The target was the bacterial tRNA threonylcarbamoyladenosine biosynthesis protein TsaE: MPEVVVSHSAEETRSLGRSLAEHLVPGDLVAFRGNLGTGKTCMIQGVCEGLQVRDVVNSPTFIIINHYEGRLGERDVPVYHFDLYRLTGAKEELEGIGGPEFFSGDGICLVEWADRAWEQLPSPRWEVDLQHSGEAGRRVSWRWTGALKED

The starting design was a 90-residue minibinder: MSAEELLRRYLREQGVTDLSGYRIILGIPLEEGEVVITTSEEDGEKRITVFHLDAEREEAVEVAEAKSFREARRIARELARELKREERRR

Structure prediction before any mutation:
């Protein structure tokens, strides 16, 4: 049941991020992929907004992981924004930065440039694809890769 | 000054001439700086270090050396929570 939406602005892309956040629970991982300029960071900003992150959310171009504090209802939840742009895809690379410890915890992991380590990220997970669509549009889709998700 | 610039300046002041092995793995943003976890290697041994990068004072303070990422995260998170409480009192 993938949902596919065409976004025509940064605000629409942020709004899609806010909508995705409504489906997240502690421990979820969201893997984002798409080429430069397709709105990955913009959508992540929307997700963080929906999780009530108060910090300024930017892509961590030199730092690999930004740790934010978010909320789900009355519950505090850590939000980890990974940027894997600089990773080479080597097998032990995620382990070397402590990846498994983040993935197995109760935080929410938002993984930008996830295709740099696609096969090393845990399953089940959310997968978000962003692509250019026409002159100014973006095609955004997301799916849960496991069995039926229950709230 | 960015968190990267503060850390690099600190390391050069400590006499480190080869910075290629240093990585900032994780950052916890503050209003006036950042708490970061870095890794480096010395003779094949990985070193995990927690820094407070104070943008207001333009200082990098080595807070702790940790045996694992789990320990480093605990230290960094506790420190960041205390520092954020102090910022809110201002």
């Amino acid at each position: 049941m993938p949902e596919v939406v065409v976004s025509h602005s940064a605000e629409e892309t942020r709004s899609l991020g806010r909508s995705l956040a409504e489906h997240l629970v502690p421990g979820d991982l969201v893997a984002f992929r798409g080429n430069l300029g397709t709105g990955k960071t913009c959508m992540i900003q929307g997700v963080c907004e929906g999780l009530q992150v108060r910090d300024v959310v930017n892509s961590p171009t030199f730092i690999i992981i930004n740790h934010y504090e978010g909320r789900l209802g009355e519950r505090d939840v850590p939000v980890y924004h990974f940027d894997l742009y600089r990773l080479t895809g080597a097998k032990e690379e995620l382990e070397g930065i402590g990846g498994p410890e983040f993935f197995s915890g109760d935080g929410i992991c938002l993984v930008e440039w996830a295709d740099r380590a696609w096969e090393q990220l845990p399953s089940p997970r959310w997968e978000v694809d962003l692509q250019h669509s026409g002159e100014a549009g973006r095609r955004v889709s997301w799916r849960w890769t496991g069995a039926l998700k229950e709230d | 000054m960015s968190a990267e610039e503060l850390l690099r300046r600190y390391l050069r002041e400590q006499g480190v001439t080869d910075l290629s092995g240093y990585r900032i793995i994780l950052g916890i943003p503050l209003e006036e700086g950042e708490v970061v976890i870095t890794t480096s290697e010395e003779d094949g041994e990985k070193r995990i270090t927690v820094f407070h990068l104070d943008a207001e004072r333009e200082e990098a303070v080595e807070v702790a050396e940790a045996k694992s990422f789990r320990e480093a995260r605990r230290i960094a998170r506790e420190l960041a929570r205390e520092l954020k409480r102090e910022e809110r009192r201002r």

The site centered on a target strand running from Ile65 to Glu69. The binder's first strand paired with it through backbone hydrogen bonds from Ile25 and Gly27, while binder Ile24 rested on the preceding target loop at Phe62 and Ile63. The binder's second helix covered a mostly helical target patch comprising Gly96, Ile97, Gly98, Glu101 and Phe102.

All structures and outcomes here were computed rather than measured. Each trial applied swaps to the best binder so far, the incumbent, and was judged against it.

Trial 1 combined p.Ile28Ser with p.Pro29Ala and gave a predicted loss. On the binder's first strand, Ile28 had leaned on target His67, and Pro29 on target Asp55 and Tyr68. The smaller replacements only grazed the target, and hydrogen bonds from binder Ile25, Lys46 and Arg70 also disappeared. Nonpolar bulk at this end of the strand may have helped seat the whole binder.

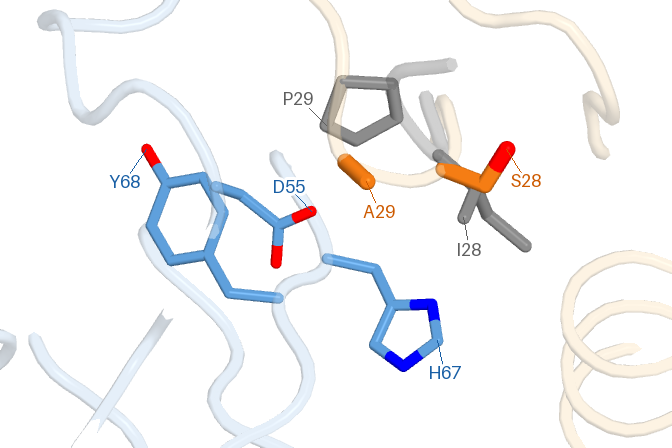
Swaps p.Pro29Ala and p.Ile28Ser beside target Asp55, His67 and Tyr68, with old side chains gray, new ones orange and target residues blue. The close-ups each come from a single predicted structure, whose polar contacts are dashed; the discussion ignores those that don't recur across predictions.

Trial 2 made p.Arg8Asp, p.Leu26Phe and p.Lys84His, for a predicted loss. Binder Phe26 kept the leucine's contacts with target Ile65, His67 and Phe102 and added Tyr80. In the second helix, however, His84 gave up the lysine's salt bridge to target Asp55, and Arg70 and Arg73 lost hydrogen bonds. Binder position 8 had no lasting contact either way. The extra packing may not have repaid the polar losses.

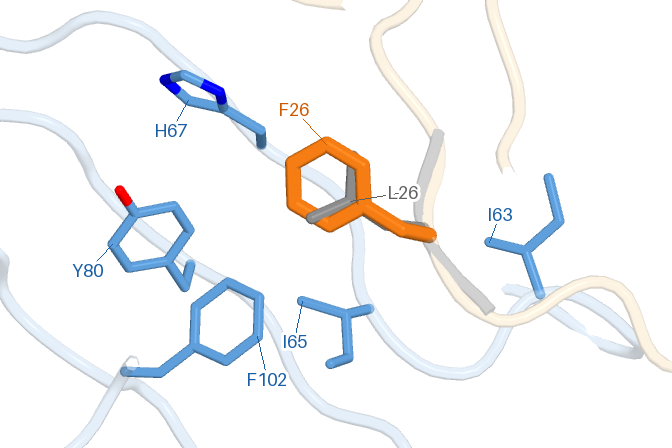
Swap p.Leu26Phe among target Ile63, Ile65, His67, Tyr80 and Phe102.

Trial 3 paired p.Arg8Glu with p.Leu26His, and the predicted loss was large. The binder could not be placed reliably, leaving no new contacts to inspect. A polar histidine plausibly suited target Ile65 and Phe102 less well than leucine, though the charge reversal in the binder's first helix could also have contributed.

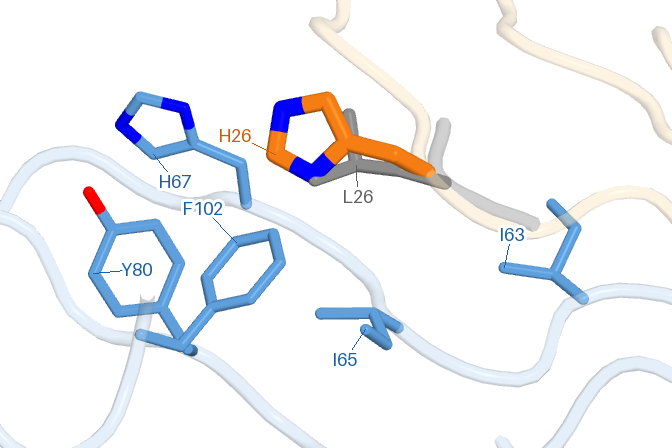
Swap p.Leu26His with target Ile63, Ile65, His67, Tyr80 and Phe102.

In trial 4, p.Glu4Leu and p.Gly27His produced a predicted loss. Leu4, in the binder's first helix, lost the glutamate's contact with target Phe62. Binder His27 preserved the glycine's backbone bonds to target Ile65 and His67, and also touched Ile63 and hydrogen-bonded to Asn66. Elsewhere, binder Arg81 gained a salt bridge to target Asp76, but binder Ile25 lost its backbone bond to target Ile64. Added contacts did not guarantee a better design, and the start remained the incumbent.

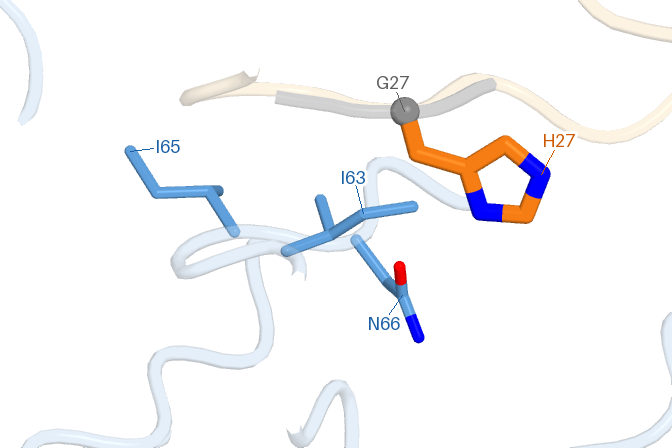
Swap p.Gly27His near target Ile63, Ile65 and Asn66.

Trial 5 introduced p.Leu26Tyr and p.Arg73Phe, yielding a predicted gain. Binder Tyr26 retained the packing against target Ile65, His67 and Phe102 and added a hydrogen bond to His67, as befits a ring carrying a hydroxyl. Binder Phe73 traded the arginine's polar links to target Tyr80 and Glu101 for packing across Gly98, Glu101 and Phe102. Binder Arg70 took over the salt bridge to Glu101 in place of its backbone bond, which probably made Arg73 easier to spare. The bond from binder Ile25 to target Ile64 and the bridge from binder Lys84 to target Asp55 were lost, so neither was indispensable. Both swaps were carried forward, with their separate contributions unknown.

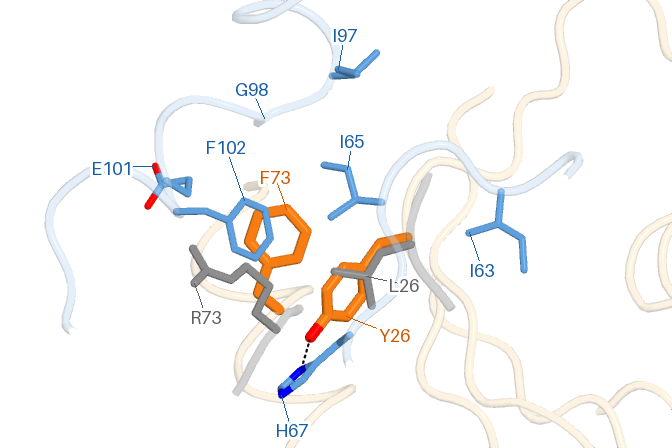
Swaps p.Leu26Tyr and p.Arg73Phe with target residues including Ile65, His67, Gly98, Glu101 and Phe102.

Trial 6 tested p.Tyr26Phe, p.Thr38Val and p.Phe73Lys, and a large predicted loss followed. Binder Phe26 still packed and reached target Tyr80, but without the hydroxyl it made no hydrogen bond to His67. Binder Lys73 bonded to target Tyr80 and Glu101, much as arginine had, while leaving Gly98. Position 38, on the binder's second strand, stayed clear of the target. Undoing both features acquired in trial 5 was a likely cause, although an effect of Val38 on the fold could not be excluded.

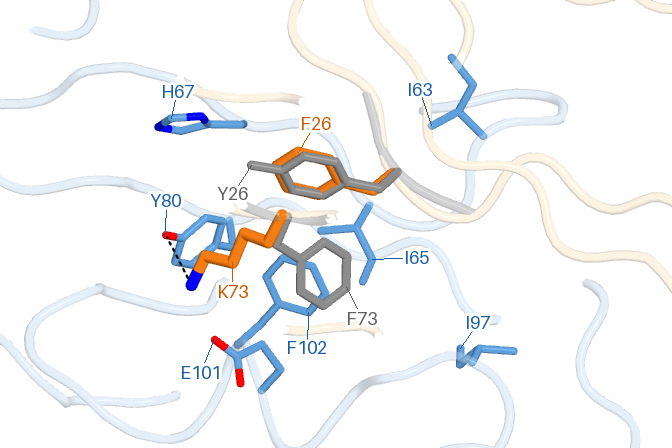
Swaps p.Tyr26Phe and p.Phe73Lys with target residues including His67, Tyr80, Glu101 and Phe102.

Trial 7 brought together p.Ile25Ala, p.Ile28Ala and p.Arg70Leu, for a large predicted loss. No dependable model of the complex emerged. In the incumbent, Ile25 had lain against target Ile97, Ile28 against target His67, and Arg70 had paired with target Glu101. Trimming the isoleucines and removing the charge presumably weakened the strand and helix contacts at once.

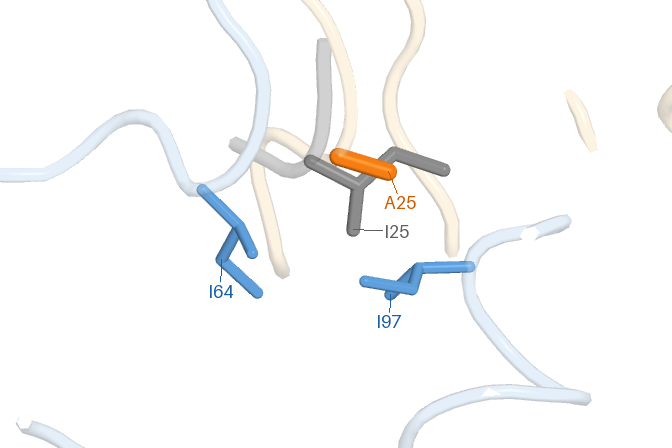
Swap p.Ile25Ala beside target Ile64 and Ile97.

With p.Glu34Gln and p.Lys84Thr, trial 8 left the prediction essentially unchanged. On the binder's second strand, Glu34 had brushed target Ile63 and Asn66, and glutamine brushed Phe62 and Ile63 instead. Binder Thr84 lost the lysine's faint contact with target Glu69. Little seemed to depend on such marginal contacts, and neither swap was kept.

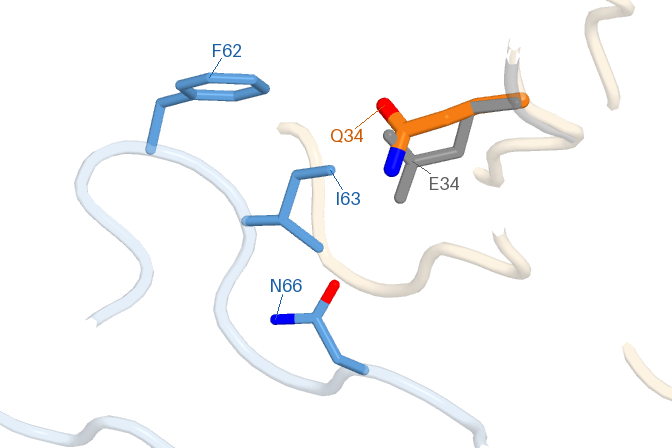
Swap p.Glu34Gln near target Phe62, Ile63 and Asn66.

Trial 9 made p.Tyr10His, p.Leu11Ala and p.Glu34Tyr, and the result was a predicted gain. Binder Tyr34 settled against target Ile63, which glutamate had hardly reached. An aromatic ring offers an isoleucine more nonpolar surface, making this a reasonable explanation. Binder positions 10 and 11 had no persistent target contact before or after, but could have acted through the first helix. All three swaps entered the incumbent.

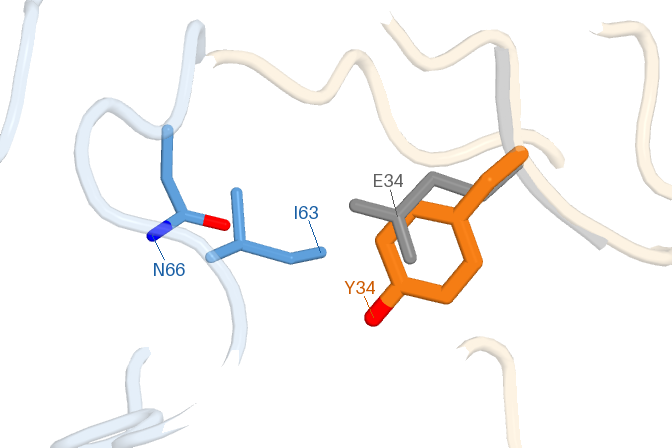
Swap p.Glu34Tyr beside target Ile63 and Asn66.

In trial 10, p.Arg70Lys and p.Phe73Trp led to a predicted loss. Binder Lys70 kept the positive charge but not the salt bridge, scarcely meeting target Glu101. Binder Trp73 stayed on target Glu101 and Phe102 but exchanged Gly98 for Tyr80. Arginine's broad charged group and phenylalanine's smaller ring may have fitted this patch in ways that their close relatives could not.

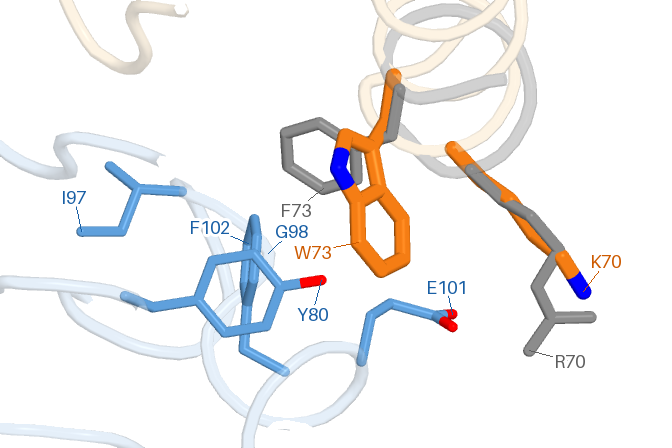
Swaps p.Phe73Trp and p.Arg70Lys with target Tyr80, Ile97, Gly98, Glu101 and Phe102.

Trial 11 combined p.Arg23Leu with p.Phe69Ile and came out about level in the prediction. Arg23, on the incumbent's first strand, had formed a salt bridge with target Glu93, whereas leucine merely skimmed Ile97. Binder Ile69 held on to target Ile97 but lost the phenylalanine's reach to Gly96 and Gly98. The contacts did not explain why this cost so little. The incumbent stayed.

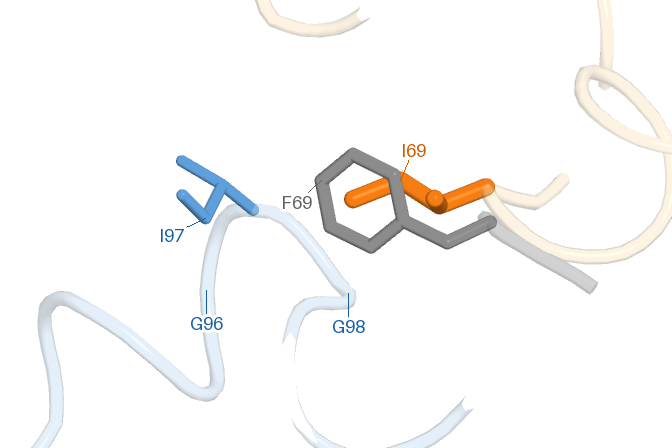
Swap p.Phe69Ile near target Gly96, Ile97 and Gly98.

Trial 12 introduced p.Ile25His and p.Gly27Ser, giving a large predicted loss. Both binder residues kept their backbone pairing. His25 added packing on target Ile64 and a hydrogen bond to the Ile97 backbone, while Ser27 touched target Ile63. Binder Arg77 also gained a bridge to target Glu101. However, binder Arg23, Ile24 and Tyr34 lost their respective links to target Glu93, Ile64 and Ile63. Accommodating polar side chains in the central strand may have displaced the surrounding residues.

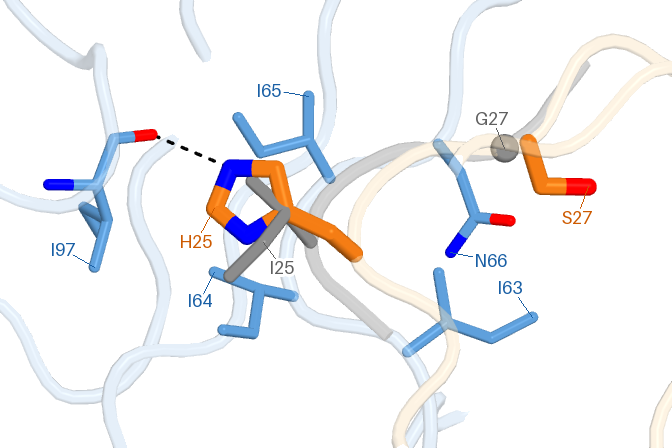
Swaps p.Ile25His and p.Gly27Ser with target Ile63, Ile64, Ile65, Asn66 and Ile97.

Trial 13 paired p.Arg23His with p.Ile24Thr and returned a predicted loss. Binder His23 lost the salt bridge to target Glu93. Binder Thr24 kept the isoleucine's packing on target Phe62 and Ile63 and its backbone bond to Ile64. Because trial 11 had shed the same bridge at little cost, suspicion fell on threonine's smaller nonpolar surface, though neither swap was tested alone.

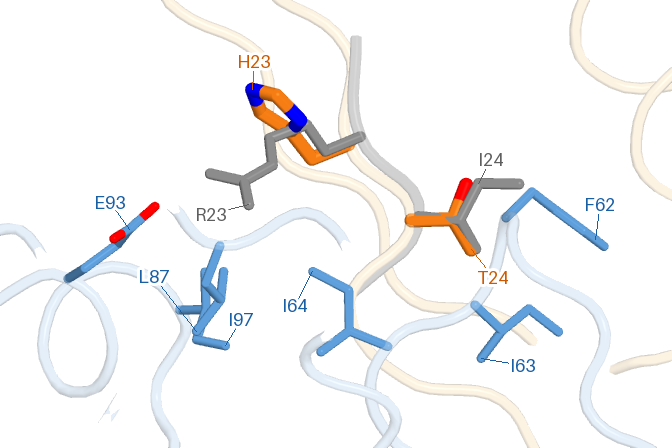
Swaps p.Ile24Thr and p.Arg23His with target residues including Phe62, Ile63, Ile64 and Glu93.

In trial 14, p.Ala3Val and p.Glu4Tyr produced a predicted gain. In the binder's first helix, Val3 lightly touched target Ile63, where alanine had made no regular contact. Binder Tyr4 lay against target Phe62 as glutamate had, but an aromatic ring was probably a better neighbor for phenylalanine than a charged side chain. Both swaps were carried forward.

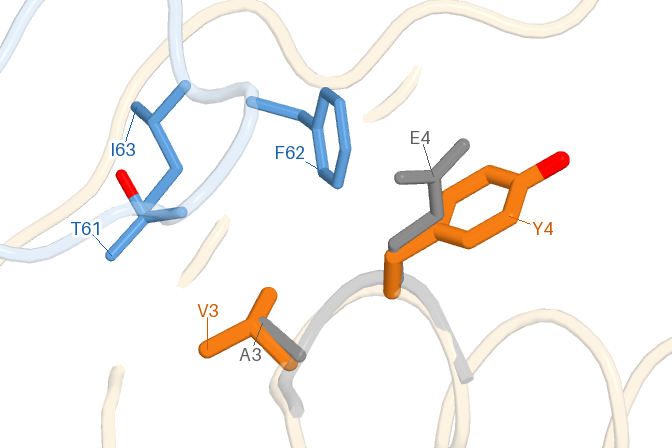
Swaps p.Glu4Tyr and p.Ala3Val beside target Thr61, Phe62 and Ile63.

Trial 15 tested p.Tyr4Leu, p.Lys46Leu and p.Phe73Leu, for a predicted loss. Binder Leu4 still met target Phe62. Leu46, on the binder's third strand, lost the lysine's hydrogen bond to the target Gly96 backbone, and binder Leu73 covered target Glu101 and Phe102 but not Gly98. Binder Phe69 shifted from target Gly96 to Phe102, and binder Arg77 gained a hydrogen bond to target Tyr80. Either missing ring, or the missing lysine, could have been responsible.

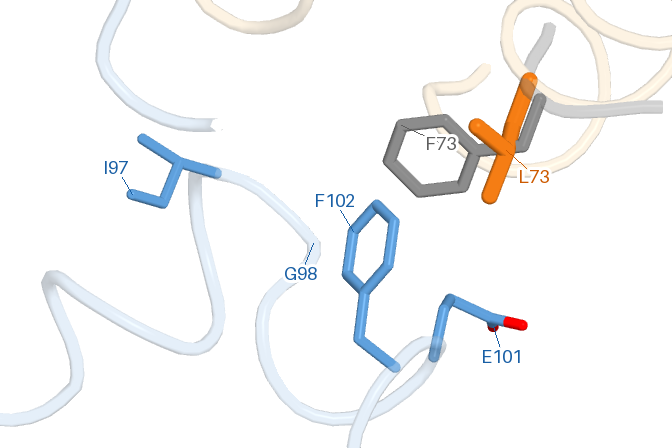
Swap p.Phe73Leu with target Ile97, Gly98, Glu101 and Phe102.

The best design was the incumbent from trial 14, carrying p.Ala3Val, p.Glu4Tyr, p.Tyr10His, p.Leu11Ala, p.Leu26Tyr, p.Glu34Tyr and p.Arg73Phe. It showed a large predicted gain over the start, with a confidently modelled interface.

Its sequence was: MSVYELLRRHAREQGVTDLSGYRIIYGIPLEEGYVVITTSEEDGEKRITVFHLDAEREEAVEVAEAKSFREAFRIARELARELKREERRR

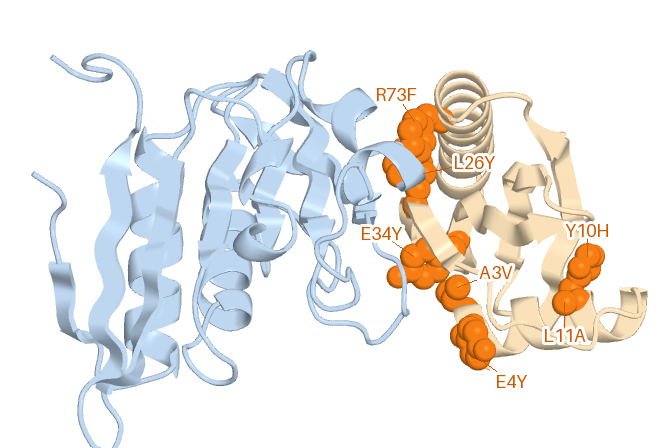
The final complex, with the target pale blue, the binder pale orange and side chains that differ from the start as orange spheres.

Since swaps always came in groups, the preferences at single positions were inferences. The predictions favored a binder strand whose positions 24, 25 and 27 paired with the backbone of target Ile64, Ile65 and His67, with isoleucines at 24, 25 and 28, glycine at 27 and proline at 29. They also favored aromatic residues on and around that strand: Tyr26 packing and hydrogen-bonding at target His67, Tyr4 and Tyr34 on target Phe62 and Ile63, and Phe73 across target Gly98, Glu101 and Phe102, with binder Arg70 supplying the salt bridge to Glu101. Binder positions 23, 69 and 84 appeared more tolerant. The changes to avoid, by these predictions, were smaller or more polar residues in place of the strand's isoleucines, histidine or serine at 27, histidine or phenylalanine at 26, and even conservative replacements for the Arg70 and Phe73 pair.